Engineer: The target is a glutaredoxin from Gammaproteobacteria, a member of a family of small thiol redox proteins, and the binder is a nanobody.

Target sequence: MTQELVLYQFPACPFCQRVLRQIEQLGLDIELRDTRRDPEAKQELQQGGGRTMVPCLRIAHEDGRVEWMYESEDINRYLISRYGSTG

Starting nanobody: EVQLVESGGGLVQPGGSLRLSCTTSTSIFKLDYMGWYRQAPGKQRELVASIANDGFTYYADSMKGRFTISRDNARNTVFLEMNNLTTEDTAVYYCNANSRYYSSDDQEYWGQGTQVTVSS

Where does the nanobody sit?

Analyst: On the target's stretch from F10 to F15, with Q17, R18 and R21 along the adjoining helix and R36, T52 and M53 in nearby loops. Numbering is sequential along each chain, with no antibody scheme. Every structure and outcome here is computed, not measured.

Engineer: Does D105→G, in the binder's CDR3, improve binding, or is it a liability?

Analyst: Neither; it's predicted to be neutral. D105 hydrogen-bonds to the side chain and backbone of the target's T52, whereas glycine only grazes that residue. Those bonds seem to add little, perhaps because water can replace them. The start remains the parent sequence.

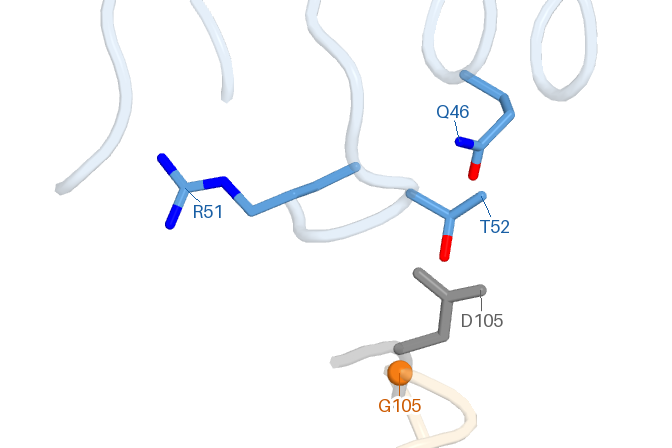
D105→G near the target's Q46, R51 and T52, with the old side chain gray, the new one orange and target residues blue. These views use one predicted model apiece and draw its polar contacts as dashes; the text follows the consensus of the predictions, so the two can differ.

Engineer: Y33→T/I51→V/D105→G: good idea or bad idea for binding?

Analyst: Bad idea; predicted binding drops sharply, and no reliable pose emerges. Y33, in CDR1, lies against the target's F10, C13, P14 and F15, while I51 in CDR2 only brushes P14. Since D105→G is neutral alone, losing the ring is the likeliest cause, though I51→V isn't separated from it.

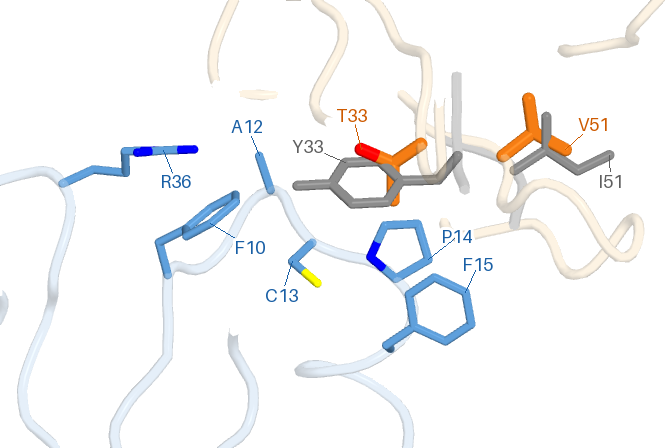
Y33→T/I51→V beside the target's F10, A12, C13, P14, F15 and R36.

Engineer: Would D54→G/F56→Y/Y58→D hurt how this binder sticks?

Analyst: Yes, it's predicted to hurt badly, leaving no dependable pose. In the parent sequence, D54 forms a salt bridge with the target's R18, F56 rests on P14, Q17, R18 and R21, and Y58 meets Q17. All that CDR2 chemistry changes at once, so no single change can take the blame.

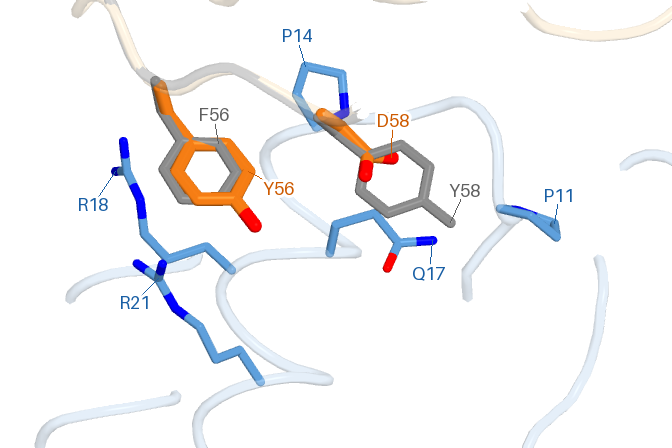
F56→Y/Y58→D laid onto the parent's pose, near the target's P14, Q17, R18 and R21.

Engineer: Does Y33→E/S50→G/N98→S strengthen binding?

Analyst: No, predicted binding stays about the same, but the pose is different. E33 leaves the nonpolar patch for salt bridges with the target's R36 and K42. G50 gives up serine's hydrogen bond to the A12 backbone, and S98 touches M53 where asparagine bonded to R36. This says little about what the original pose tolerates, and the parent sequence stays.

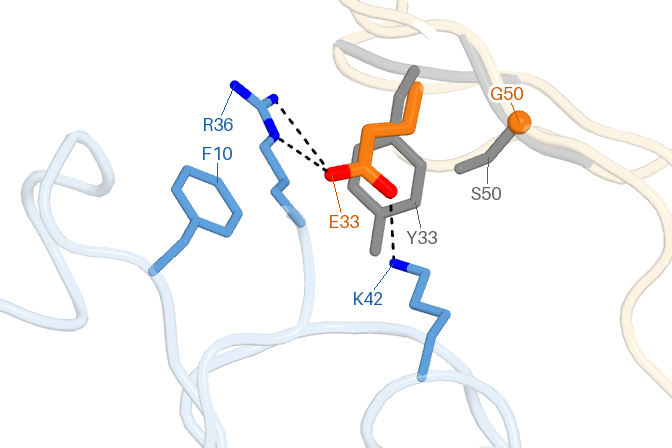
Y33→E/S50→G with the old binder laid onto the new pose, near the target's F10, R36 and K42.

Engineer: Predict the direction in which A52→Y shifts affinity.

Analyst: Downward; affinity likely drops steeply, and the binder finds no convincing placement. A52's methyl group in CDR2 sits against the target's P14 and F15. The space probably can't hold a tyrosine ring.

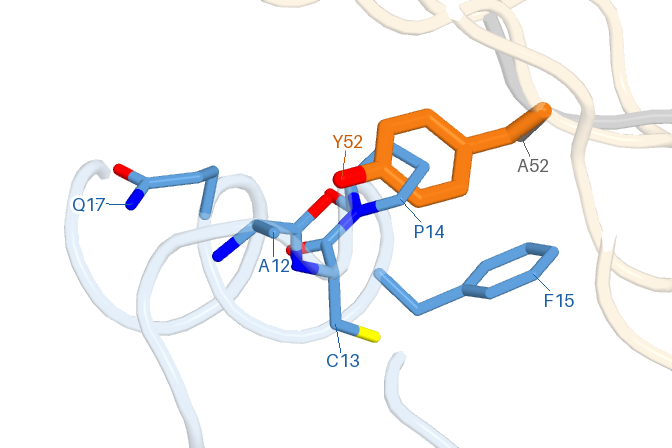
A52→Y laid onto the parent's pose, near the target's A12, P14 and F15.

Engineer: Does the S50→K variant lose or gain affinity relative to the parent sequence?

Analyst: It's predicted to lose a great deal, with no trustworthy pose. S50 hydrogen-bonds to the backbone of the target's A12 and nestles against P14. A long, charged lysine is presumably hard to bury there.

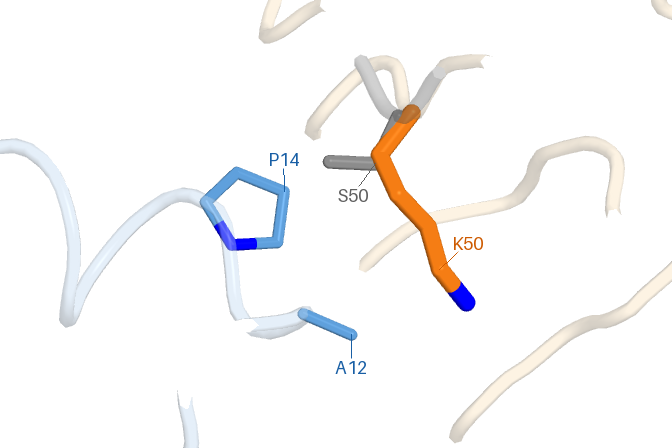
S50→K beside the target's A12 and P14.

Engineer: Is Y33→F an improvement or a liability?

Analyst: It's predicted to improve binding. Phenylalanine keeps the packing on the target's F10, C13, P14 and F15, and the binder's D106 gains contact with M53. Only the hydroxyl goes, which suggests this nonpolar patch prefers a ring with no polar group to bury. This design becomes the parent sequence.

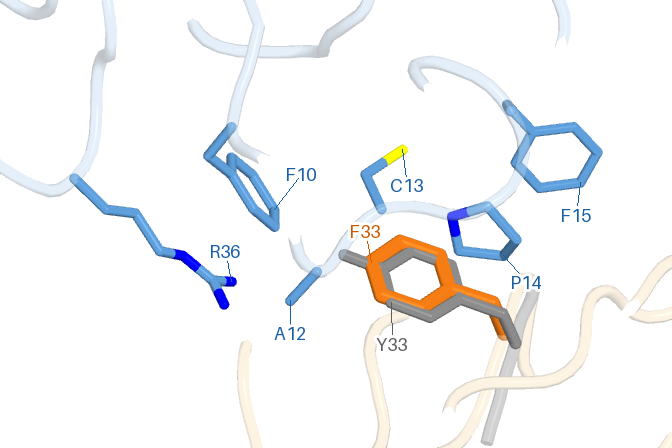
Y33→F among the target's F10, A12, C13, P14, F15 and R36.

Engineer: N98→D/R100→M/S104→D, all in CDR3: good idea or bad?

Analyst: Bad idea; modelled binding drops. D98 turns a faint touch on the target's R36 into a salt bridge, the binder's D106 also pairs with R36, and D104 makes a backbone hydrogen bond to T52. M100 covers M53 and V54 but lacks the E71 salt bridge that R100 makes in the current parent. The binder also loses the D105 bond to T52 and the D106 contact with M53. Crowding acids into one loop may cost more than the new pairs return.

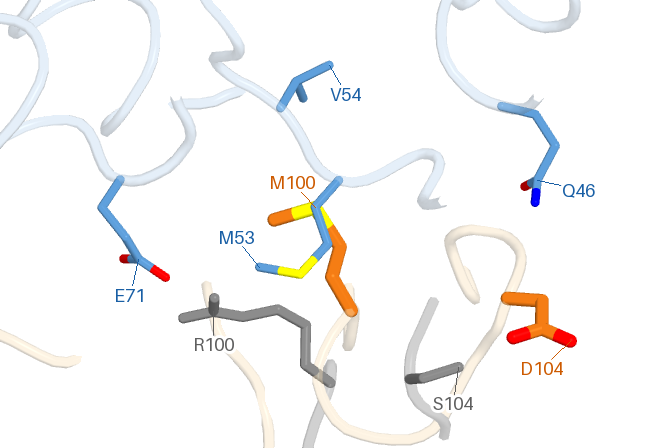
R100→M/S104→D near the target's Q46, M53, V54 and E71.

Engineer: Would F56→L hurt?

Analyst: Yes, it's predicted to hurt. Leucine still touches the target's P14 and R18 but no longer reaches R21. A broad aromatic face probably suits the proline and arginines better than a smaller, branched side chain.

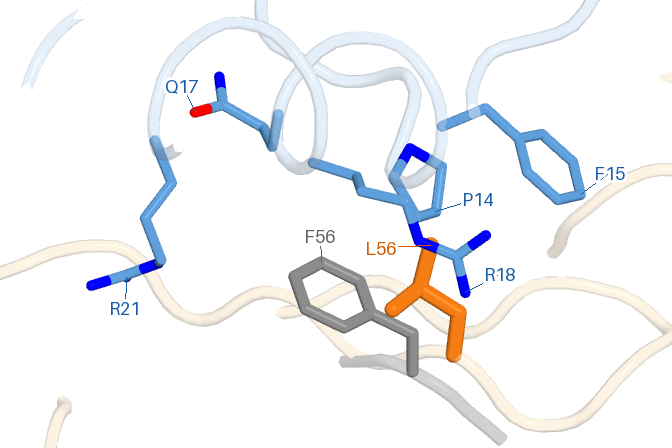
F56→L near the target's P14, Q17, R18 and R21.

Engineer: Does N53→K/D54→G/D106→I strengthen binding?

Analyst: No, computed binding gets weaker. None of the new residues holds a lasting contact, so the D54 salt bridge to the target's R18 disappears, along with D106's packing on M53 and N53's light touch on F15. The salt bridge is a plausible culprit, but its loss isn't isolated.

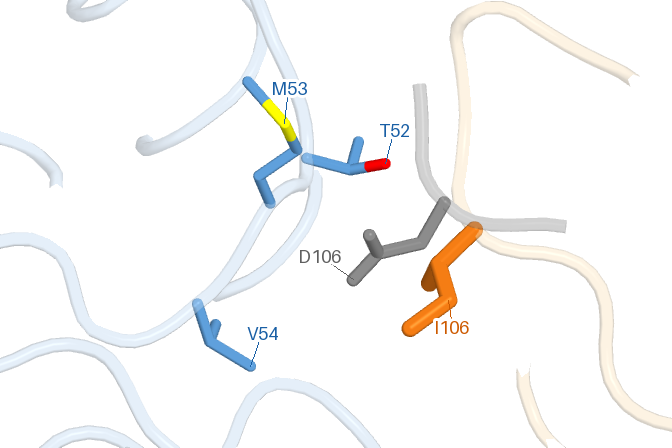
D106→I near the target's T52, M53 and V54.

Engineer: Which way does R100→I shift affinity?

Analyst: Neither direction; affinity is likely unchanged. Isoleucine loses the salt bridge to the target's E71 and only skims M53. The binder's D106 moves from M53 to pair with R36, and D105 lets go of the T52 backbone. CDR3 seems able to trade one set of contacts for another. The parent sequence keeps R100.

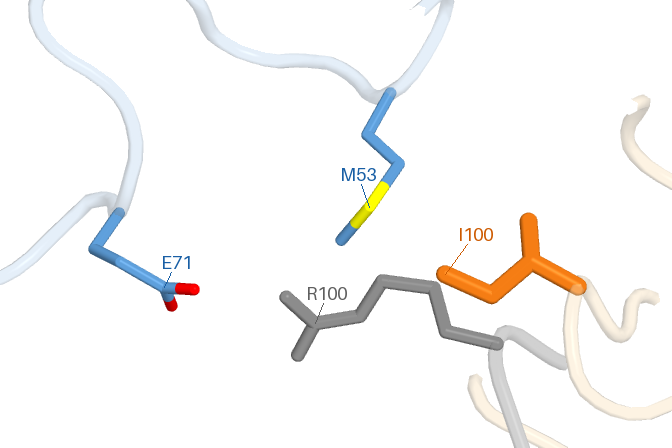
R100→I beside the target's M53 and E71.

Engineer: Does D105→T lose or gain affinity?

Analyst: Neither gain nor loss is predicted, so it isn't kept. Threonine drops the hydrogen bond to the target's T52 backbone, and the binder's D106 leaves M53. As with glycine, the bond to T52 looks dispensable.

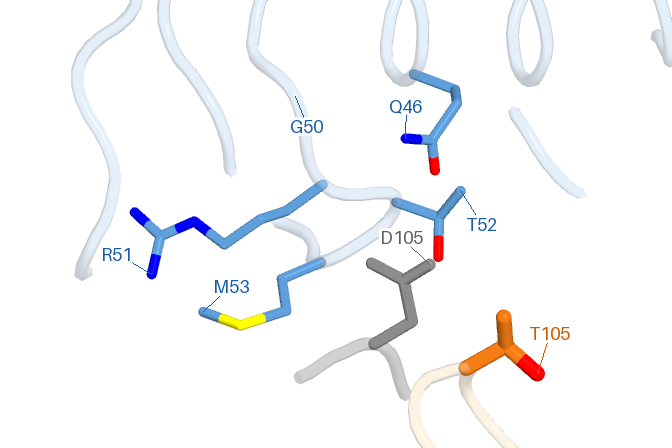
D105→T near the target's Q46, R51, T52 and M53.

Engineer: Does F56→W/Y58→S/D105→Q improve binding, or is it a liability?

Analyst: It's a predicted liability. W56 keeps the target's P14 and R18 and trades R21 for Q17. S58 still touches Q17, and Q105 hydrogen-bonds to Q46 as well as T52. These contacts don't explain the decline, although serine offers much less surface than the tyrosine it replaces.

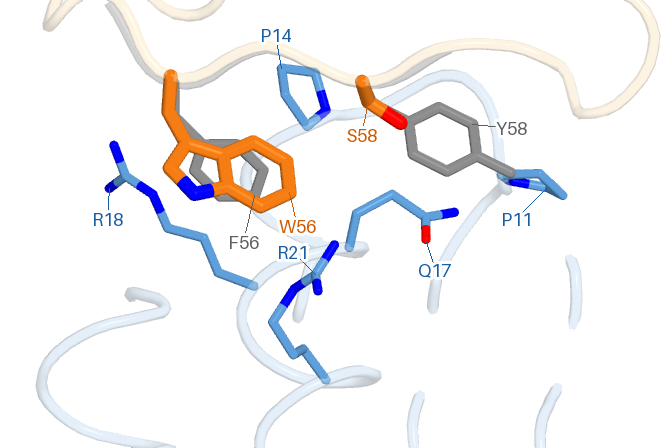
F56→W/Y58→S near the target's P14, Q17, R18 and R21.

Engineer: Is F33→W a good idea for binding?

Analyst: No; predicted binding drops. Tryptophan keeps the contacts with the target's F10, C13, P14 and F15 and adds A12, while the binder's R100 and D105 gain hydrogen bonds to the V54 backbone and T52. More contact isn't necessarily a better fit: the larger ring may crowd the patch or bury its polar NH.

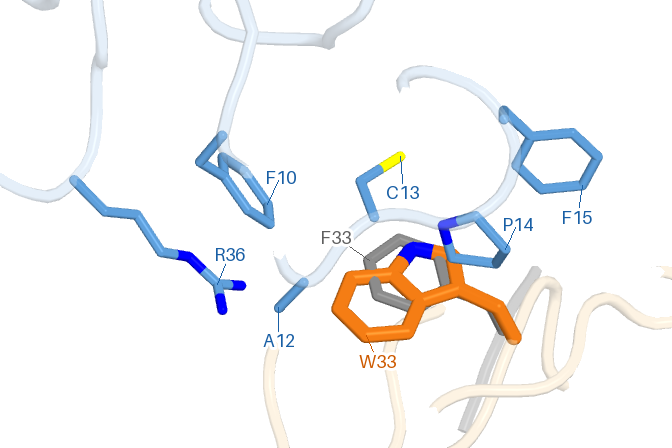
F33→W among the target's F10, A12, C13, P14, F15 and R36.

Engineer: Would F33→D/S50→N/F56→Y hurt how the binder sticks?

Analyst: Yes, it's predicted to hurt severely, and no credible pose remains. An acid replaces the ring on the target's F10 to F15 patch, a larger amide replaces the serine bonded to A12, and the ring by R18 gains a hydroxyl. The first two are plausible causes, but the effects can't be separated.

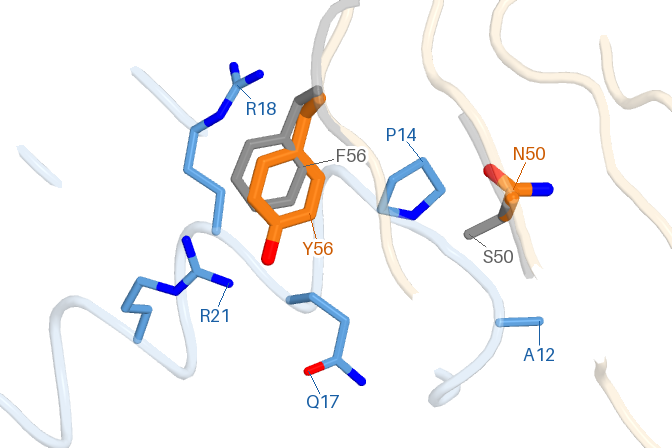
S50→N/F56→Y laid onto the parent's pose, near the target's A12, P14, Q17, R18 and R21.

Engineer: Does F33→D/S50→Q/F56→E strengthen binding?

Analyst: No, modelled binding gets far weaker, again without a settled pose. Both rings that meet the target's P14 become acids, and the serine beside it grows longer. Glutamate might in principle pair with R18 or R21, but that apparently can't rescue this combination.

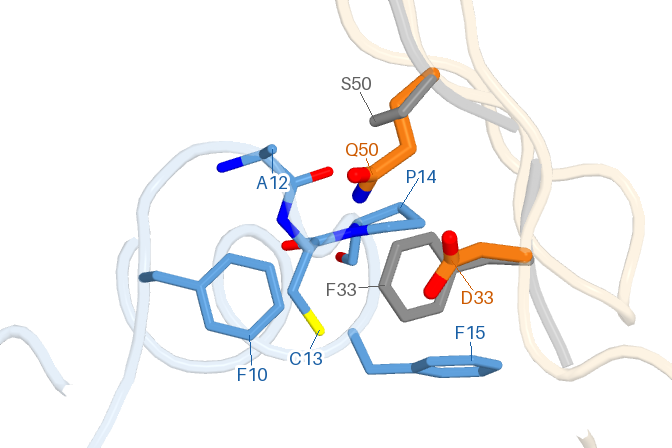
F33→D/S50→Q laid onto the parent's pose, near the target's F10, A12, C13, P14 and F15.

Engineer: Predict the direction for L31→F/F56→W/R100→I.

Analyst: Upward; affinity likely rises. W56 covers the target's P14, Q17 and R18, this time with the binder's Y58 still beside it. I100 gives up E71 and lightly touches C13, F15, M53 and V54. Position 31 in CDR1 has no lasting contact before or after.

Elsewhere, the binder's F33 reaches A12, Y101 settles on M53, D106 swaps M53 for a salt bridge with R36, and D105 releases the T52 backbone. R100→I is neutral alone and tryptophan appears in an earlier, weaker design, so the credit belongs to the combination. It becomes the parent sequence.

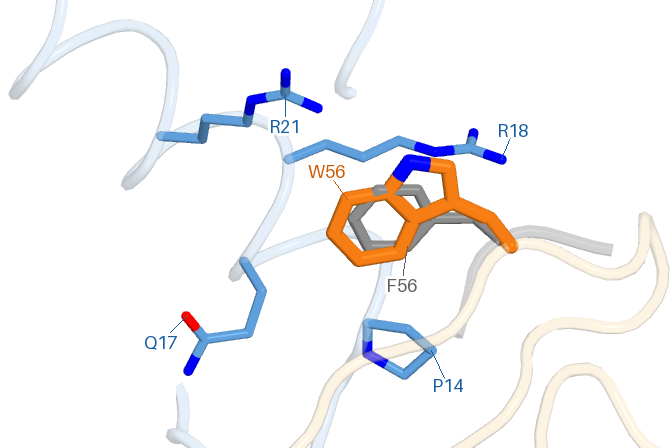
F56→W near the target's P14, Q17, R18 and R21.

Engineer: Does T57→A lose or gain affinity against that parent?

Analyst: It's predicted to gain, and it's carried forward. Neither threonine nor alanine at this CDR2 position makes a steady contact with the target, so contacts don't explain it. An indirect effect on the neighboring W56 and Y58 is possible.

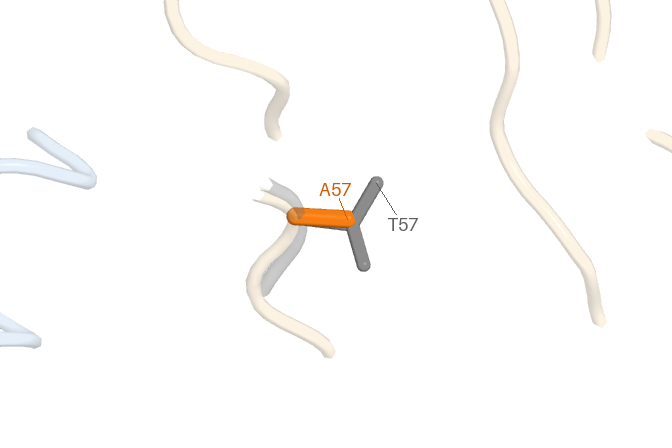
T57→A, with no target residue close enough to be drawn.

Engineer: Which design comes out best overall?

Analyst: That one, carrying L31→F/Y33→F/F56→W/T57→A/R100→I. It's predicted to bind far better than the start, with moderate confidence in the modelled interface.

Final nanobody: EVQLVESGGGLVQPGGSLRLSCTTSTSIFKFDFMGWYRQAPGKQRELVASIANDGWAYYADSMKGRFTISRDNARNTVFLEMNNLTTEDTAVYYCNANSIYYSSDDQEYWGQGTQVTVSS

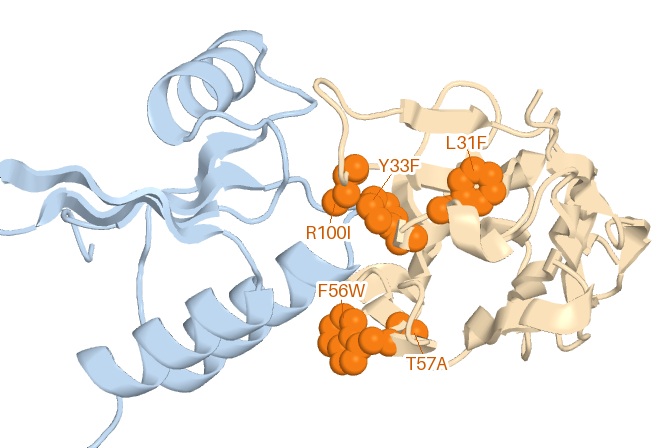
The whole final complex, with the target pale blue, the binder pale orange and side chains that differ from the start as orange spheres.

Engineer: So what does this target want from a binder?

Analyst: The predictions favor a close, largely nonpolar fit around the target's F10 to F15 stretch. Binder position 33 does best with phenylalanine, ahead of tyrosine and tryptophan. Small residues suit the adjacent positions, with S50 bonding to the A12 backbone and A52 against P14 and F15, while framework L47 also covers A12. Position 56 favors an aromatic ring, and in the final design tryptophan spans P14, Q17, R18 and R21, with Y58 alongside on Q17.

Around that core, the binder's acids meet the target's basic residues: D54 with R18, D106 and E108 with R36, and D105 and D106 with K42. CDR3 also puts Y101 on M53, but the loop looks more forgiving, since positions 100 and 105 each accept single changes.

The predictions argue against bulk at 50 or 52, leucine at 56, and combinations that replace the core rings with small or acidic residues, which hold level only in a different pose. Extra salt bridges or hydrogen bonds are no guarantee of better predicted binding.